Sequence variants of a minibinder against a DUF192 domain-containing protein

The target was a DUF192 domain-containing protein from unclassified Candidatus Aminicenantes.

Target sequence: MKKRIVVLLILLTLGCTGQAGKDRFIKVYFPDGFSATAELAVSDEERAQGLMFREEIKEDQAMLFIFEEEDIHSFWMKNMRIAIDILWLDRQRRVVHIENEVPPCAKDPCPSYVPAAAAAFVLELRAGFAKKHGLRPYDRIEFVLPDLNESQNP

Starting binder sequence: QLMTLDQIVDALYGIYKKAMETESEEEAEEYMERFKQESRKFLRLLDADEVFDRIEELHGDDPGAVEEFREVKEEVQ

Predicted structure:
């Protein structure tokens, strides 16, 4: 009966206490004018973790995976609790592959999601986002990366 | 989230193992066909020699699996 209040307080507390660094989040702009706040996944550990165990992702939230090499980057949904959309972007930040409403994987063997083209970035978004916002192959996603060399070298 | 090469290889092997463990002949053939389809996909899109070398390193103690991977690799080359 009061679980909604507890969940809200927990979410507010987590938002207030642990997320101070700007190099962890950037704004991402979509062709229809919508914007999302993207959490960055840059290290091997961050990219392997992804959105594992997250209970929800809001429409204005995303995770942006950043790769040093433009290559075939395969994804899976192991230990996910929510469905998501996955967008692969080339070095020019254009959509090269979309997986819509990818279900979480509760039991091995988990399916793999392999793009047909090389990518330099991947966005994970709320399930249904790509259809709702009319995203199509070759749409350009706009964002400004922070200086990742400084982030990696402190 | 991102799959590493080891996770890709382990996922392919997991499908193979499911095919070998399943009692239903029809289900086993479905898993085997899935294994071949997924293996072709990765072997065409990644460095096939690197993928196969890692299969031998991680699962070389299962010669049936290694042979099935080799057959798919030869098919896509």
């Amino acid at each position: 009966m009061k679980k909604r209040i507890v969940v809200l307080l927990i979410l507010l507390t987590l938002g207030c206490t642990g997320q101070a660094g700007k190099d962890r989040f950037i704004k991402v702009y979509f062709p229809d004018g919508f914007s999302a706040t993207a959490e960055l996944a840059v290290s091997d550990e961050e990219r392997a973790q992804g959105l594992m165990f997250r209970e929800e992702i809001k429409e204005d939230q995303a995770m942006l995976f950043i790769f040093e090499e433009e290559d075939i980057h395969s994804f899976w949904m192991k230990n996910m609790r929510i469905a998501i959309d996955i967008l692969w972007l080339d070095r020019q930040r254009r959509v090269v592959h979309i997986e819509n409403e990818v279900p979480p994987c509760a039991k091995d063997p988990c399916p793999s999601y392999v793009p047909a083209a090389a990518a330099a970035f991947v966005l994970e978004l709320r399930a249904g986002f790509a259809k709702k916002h009319g995203l199509r192959p070759y749409d350009r996603i706009e964002f400004v990366l922070p200086d990742l060399n400084e982030s990696q070298n402190p | 989230q991102l799959m590493t090469l080891d996770q890709i290889v382990d996922a392919l092997y997991g499908i193979y193992k499911k095919a070998m463990e399943t009692e239903s002949e029809e289900e086993a053939e479905e898993y085997m066909e899935r294994f071949k389809q997924e293996s072709r996909k990765f072997l065409r899109l990644l460095d096939a020699d690197e993928v196969f070398d890692r299969i031998e390193e991680l699962h070389g103690d299962d010669p049936g699996a290694v042979e099935e991977f080799r057959e798919v690799k030869e098919e896509v080359q």

All structures and outcomes described here were predicted by computation, and none was measured in an experiment.

The first variant combined I to Y at position 15 with L to R at position 45, and computed binding went up sharply. The starting design could not be placed reliably on the target. Now Y15, in the binder's first helix, lay against target P109 and C110 and hydrogen bonded to the C110 backbone. R45, in the second helix, rested on target I72, V114 and A116 and bonded to the P115 backbone. Both side chains offer nonpolar surface with a polar tip, which plausibly suited these patches, though neither edit could be credited alone. This variant became the parent, the design on which further edits were made.

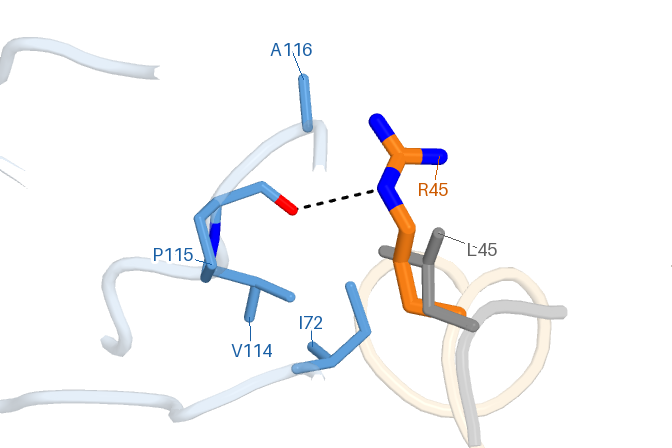
L to R at position 45 beside target I72, V114, P115 and A116, with the old side chain gray, the new one orange and target residues blue. In every panel, a dashed line is a polar contact in that particular model; only those that persist from model to model count as bonds in the text.

K to L at position 41 was strongly disfavored by the calculation. In the second helix, K41 had donated a hydrogen bond to the backbone of target S112. Leucine has no side-chain donor and leaned on target V114 instead, while binder Y15 lost its packing against target C110. Nonpolar contact was apparently a poor trade for the bond, and the parent was kept.

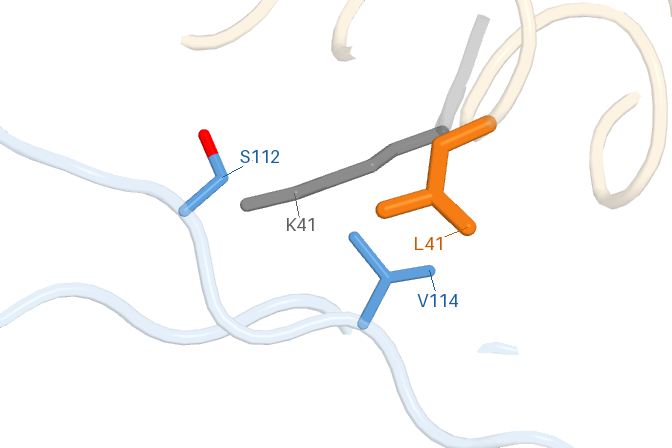
K to L at position 41, with target S112 and V114.

R to N at position 45 gave a poorer predicted binder. Asparagine still met target I72 and V114, but lacked the contact with A116 and the bond to the P115 backbone. A short polar side chain probably covered this nonpolar patch less well, and R45 stayed.

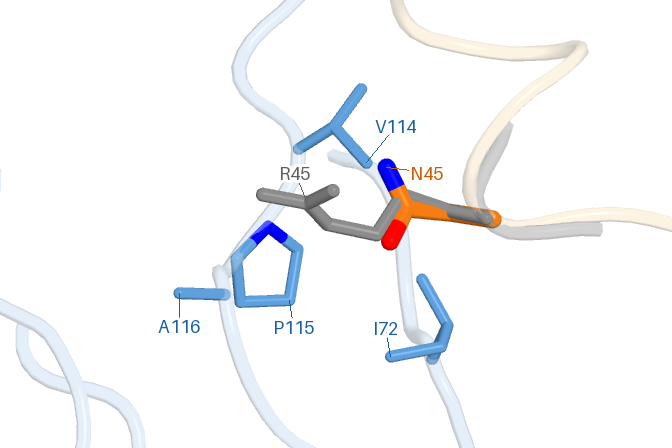
R to N at position 45, with target I72, V114, P115 and A116.

Q to L at position 1, together with R to I at position 45, scored far below the parent. At the binder's N-terminus, leucine added contacts with target M77 and M80 but gave up glutamine's hydrogen bond to the K78 backbone. Isoleucine reached only target I72, leaving V114, P115 and A116. Among other shifts, binder E38 lost its bond to the target S112 backbone. Either edit could have been responsible, and both were dropped.

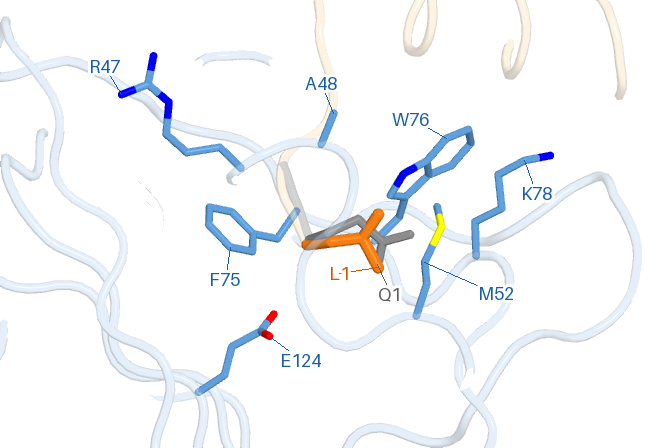
Q to L at position 1, among target residues including A48, M52, W76, K78 and E124.

With Q to M at position 1, computed binding was essentially unchanged. Methionine kept the contacts with target A48, Q49, M52 and W76, as well as the main-chain bonds to W76 and E124. It lost the bond to target K78 and reached F65 and M80, so the extra burial of a flexible, unbranched chain may have offset the loss. The parent kept Q1.

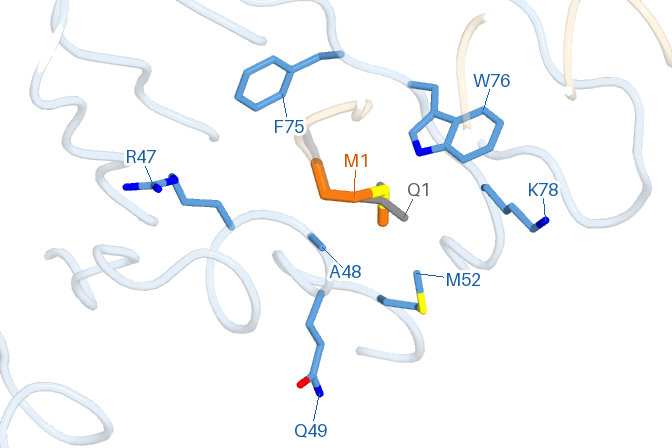
Q to M at position 1, among target residues including A48, Q49, M52, W76 and K78.

K to R at position 18 scored about level with the parent. Both side chains lay against target P109 from the first helix. Arginine added a hydrogen bond to the target D108 backbone, while binder Y15 lost its packing against target C110. The extra bond brought no clear net gain, and the edit was not carried forward.

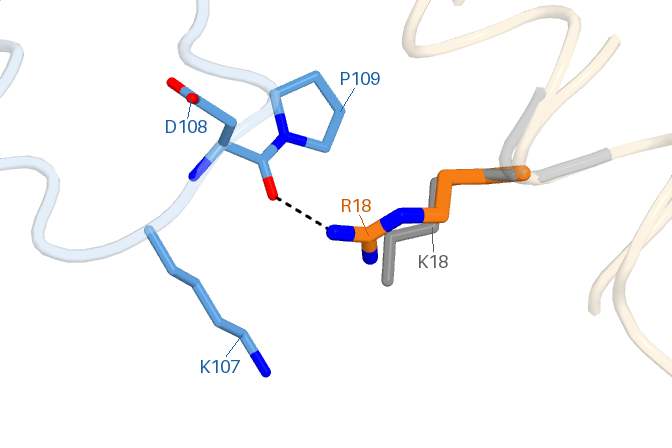
K to R at position 18, near target K107, D108 and P109.

Q to D at position 7 was expected to help, and the variant became the new parent. This first-helix residue touched target W76 before and after, so the contacts did not explain the gain. Aspartate often suits the first turn of a helix, where its charge complements the helix dipole, and it may have steadied the binder in that way.

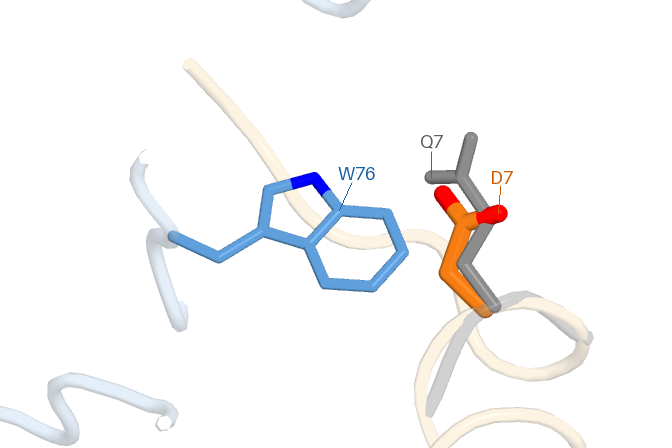
Q to D at position 7, next to target W76.

Pairing D to M at position 7 with F to K at position 42 sent computed binding far down. Methionine still touched target W76. In the second helix, F42 had rested on target S112 and V114, whereas lysine kept the V114 contact and hydrogen bonded to S112. Meanwhile binder Y15 and E38 lost their bonds to the backbones of target C110 and S112, respectively. The new charge may have disturbed its neighbors, but its effect could not be separated from the removal of D7. Neither edit was kept.

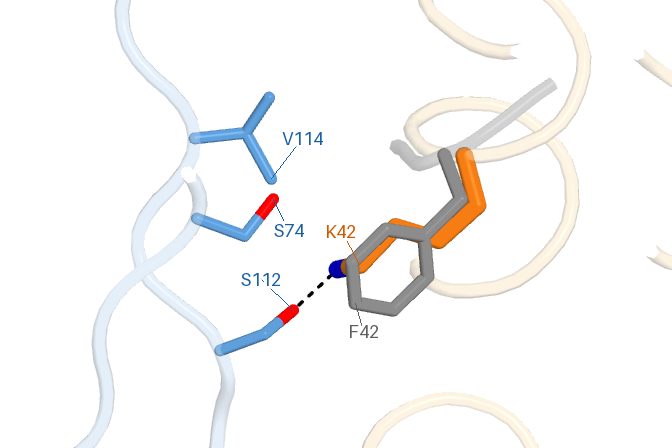
F to K at position 42, with target S74, S112 and V114.

E to Q at position 38 made a much poorer predicted binder. From the second helix, E38 had hydrogen bonded to both the backbone and the side chain of target S112, which glutamine only grazed. Binder Y15 and K41 also lost their bonds to the target backbone. Since glutamine is nearly the same size as glutamate, the carboxylate itself seemed to matter, probably because both its oxygens can accept hydrogen bonds.

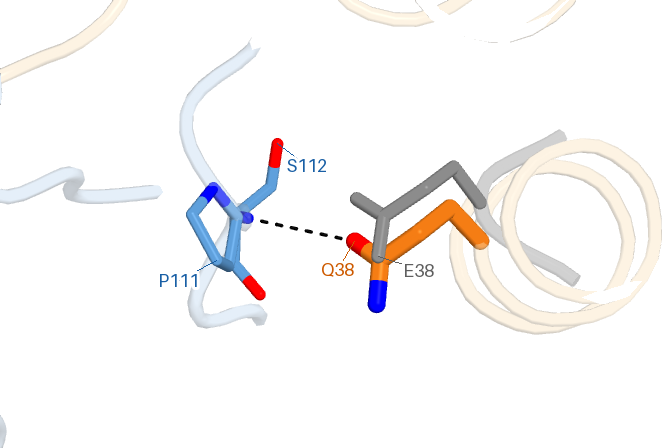
E to Q at position 38, beside target P111 and S112.

The calculation strongly disfavored E to N at position 38. Asparagine, shorter than glutamate and uncharged, hardly reached target S112 and formed no bond with it. Binder Y15 lost its bond to target C110, and binder R45 left target I72 and moved its backbone bond from P115 to V114. This again suggested a need for the carboxylate, and E38 remained.

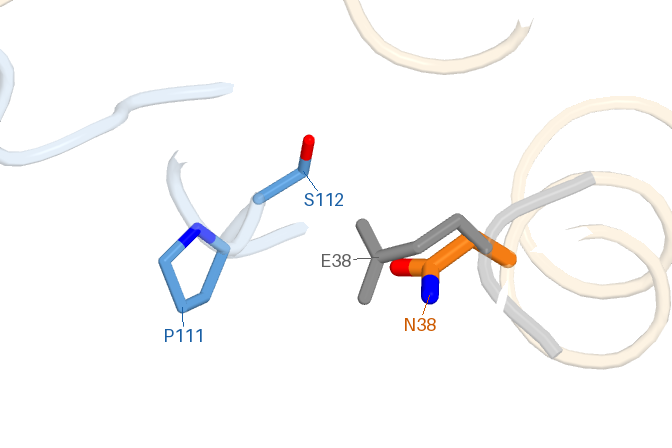
E to N at position 38, beside target P111 and S112.

M to I at position 3 was expected to hurt badly. M3, in the binder's N-terminal loop, had paired its backbone with that of target S74 and nestled against S74, F75, W76 and S112. With isoleucine, no reliable placement of the binder emerged. Branching close to the main chain may have obstructed a fit that flexible methionine allowed, but there was no dependable structure to check this against.

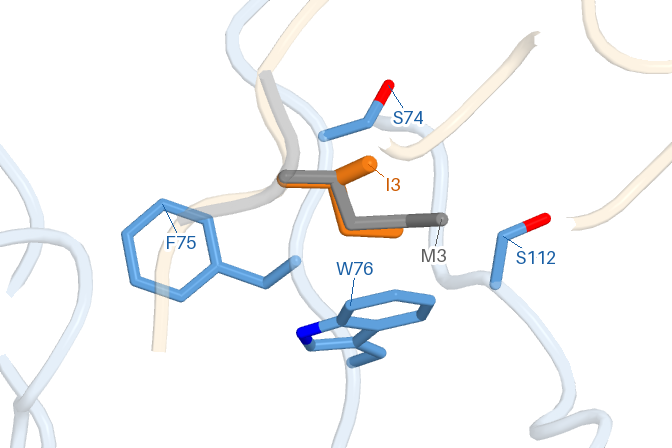
M to I at position 3, with target S74, F75, W76 and S112.

Computed binding fell steeply with Q to W at position 1. Tryptophan preserved glutamine's hydrogen bonding to target W76, K78 and E124 and added packing against K78 and M80, so the local contacts did not account for the drop. Farther away, binder Y15 lost its bond to target C110, possibly because the bulky ring shifted how the binder sat.

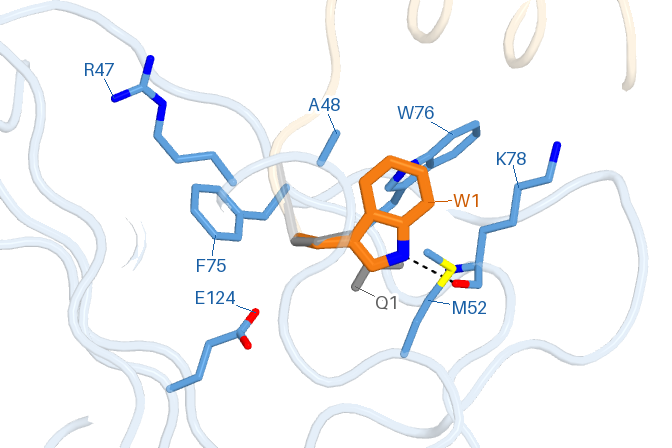
Q to W at position 1, among target residues including A48, M52, W76, K78 and E124.

Q to Y at position 1 scored far below the parent. Tyrosine retained glutamine's hydrogen-bond partners and gained packing against target F65, K78 and M80, with nothing lost elsewhere. The contacts offered no explanation, although a rigid aromatic ring may have fitted this pocket less comfortably than a slender chain. Q1 stayed.

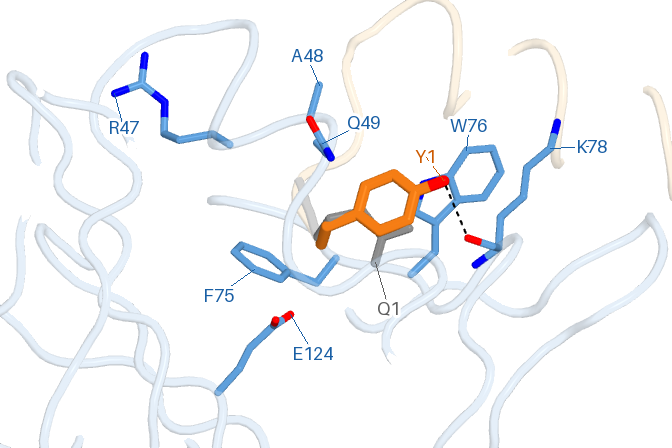
Q to Y at position 1, among target residues including A48, Q49, W76, K78 and E124.

R to F at position 45 left computed binding about where it was. Phenylalanine covered target I72 and V114, as arginine did in this parent, but could not bond to the P115 backbone. Nearby, binder K41 gained a bond to target S112 while binder E38 lost its bond to that residue's backbone. Set beside the asparagine result, this suggested that a large side chain mattered more here than charge or the P115 bond. The parent retained R45.

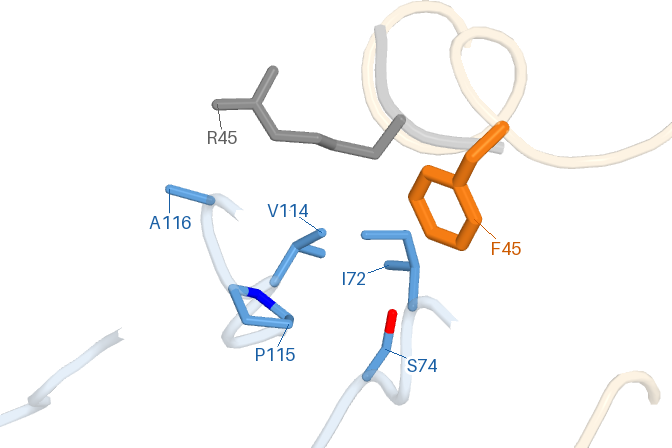
R to F at position 45, with target I72, S74, V114, P115 and A116.

R to Q at position 34 was favored by the calculation and was carried into the new parent. Arginine, in the second helix, had only brushed target P111, and glutamine made no lasting contact with the target, so no new interaction explained the gain. Removing a long, charged side chain with no polar partner on the target may have relieved a cost at the rim of the interface.

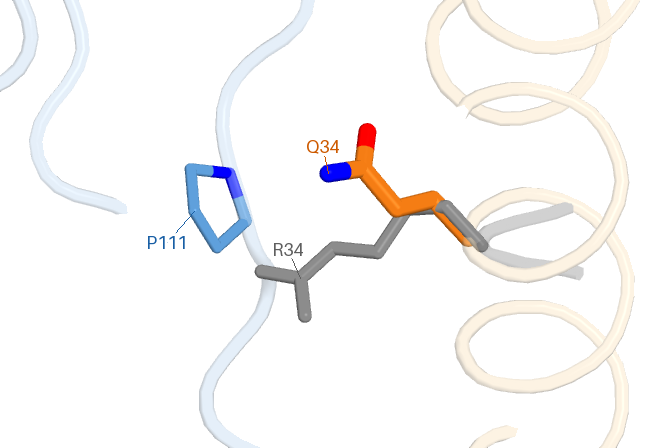
R to Q at position 34, near target P111.

K to H at position 41 produced a far poorer predicted binder. Like leucine earlier, histidine settled against target V114 and lacked lysine's bond to the S112 backbone. Binder E38 lost its own bond to that backbone, and binder R45 came away from target V114. Histidine is shorter and usually neutral, so lysine's reach and charged tip were the likely missing features.

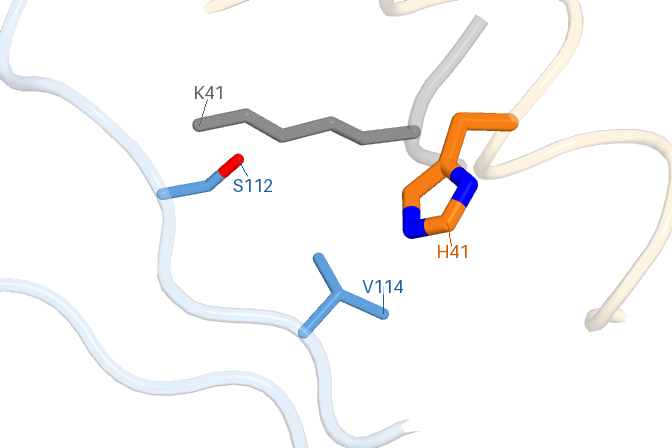
K to H at position 41, with target S112 and V114.

Q to W at position 1, now made in the design carrying Q34, scored below the parent. Tryptophan again kept glutamine's hydrogen bonding and added packing against target K78 and M80, and binder A11 gained a contact with target W76. The penalty was milder than before, but it came without any loss at binder Y15, so that bond could not be the whole explanation. The added contacts gave no reason for the drop, and the edit was set aside.

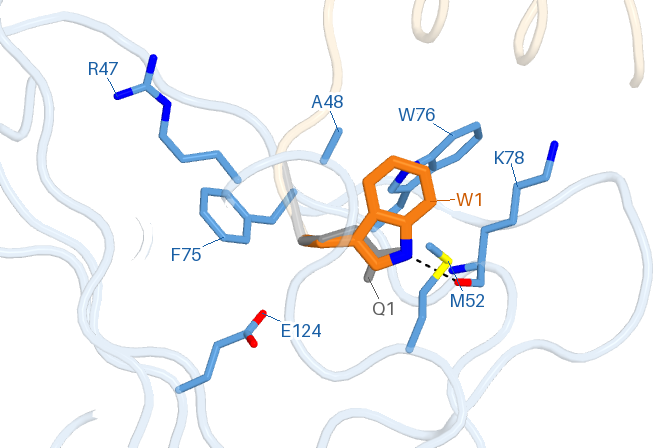
Q to W at position 1, with target R47, A48, M52, F75, W76, K78 and E124.

Repeating E to N at position 38 on this parent lowered computed binding sharply. Once more, glutamate's hydrogen bonding with target S112 gave way to a glancing contact, and this time binder K41 also lost its bond to the S112 backbone. The knock-on changes differed among the position 38 variants, which made their shared loss of the glutamate's hold on S112 the likeliest cause.

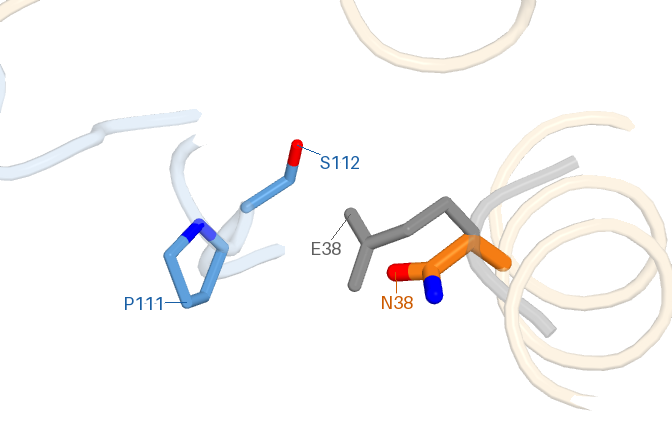
E to N at position 38, next to target P111 and S112.

F to V at position 42 gave a better predicted binder, and the edit was kept. Phenylalanine had pressed against target S112 and V114, which valine only skimmed. Binder R45, a helical turn away, left target I72, gained packing against P115 and A116, and bonded to the V114 backbone. The smaller residue may have let the second helix settle more comfortably along this stretch.

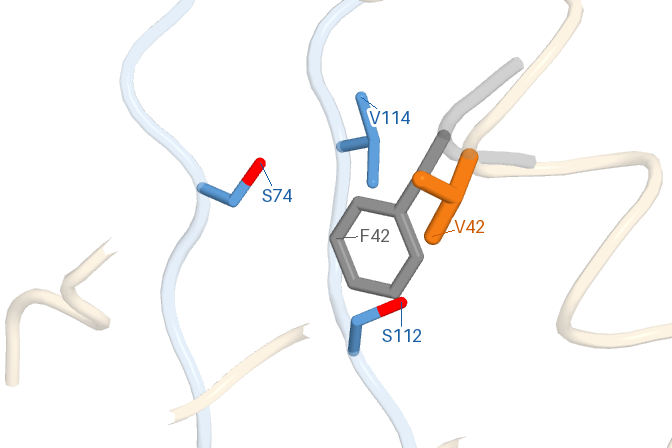
F to V at position 42, with target S74, S112 and V114.

That variant was the best overall, with a confidently predicted interface and computed binding far above that of the start. It carried Q to D at position 7, I to Y at position 15, R to Q at position 34, F to V at position 42 and L to R at position 45.

Final binder sequence: QLMTLDDIVDALYGYYKKAMETESEEEAEEYMEQFKQESRKVLRRLDADEVFDRIEELHGDDPGAVEEFREVKEEVQ

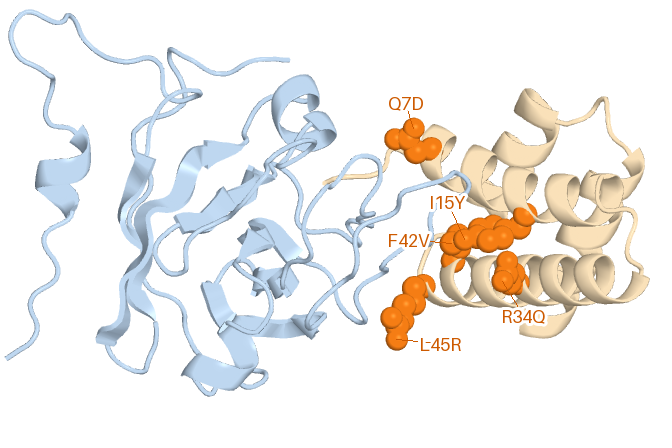
The whole final complex, with the target pale blue, the binder pale orange and side chains that differ from the start as orange spheres.

The predictions favored a binder that held this target with both its N-terminal loop and its helices. Binder Q1, L2 and M3 made backbone hydrogen bonds with target W76, R47 and S74, respectively. Position 1 did best with a slender, flexible glutamine or methionine, and position 3 preferred methionine to branched isoleucine. Along the target stretch from P109 to A116, the calculation favored glutamate at binder position 38 and lysine at 41, both bonding to target S112, and a large side chain such as arginine or phenylalanine at 45, over target V114. Binder Y15 lay against target P109, although its contribution was never isolated. Around these residues, smaller side chains were preferred: aspartate at 7, glutamine at 34 and valine at 42.

The predictions argued against aromatic rings at binder position 1, neutral amides at 38, leucine or histidine at 41, and a short polar residue at 45. Added contact alone was a poor guide to computed binding, since the rings at position 1 touched more of the target and scored lower, while valine at 42 touched less and scored higher.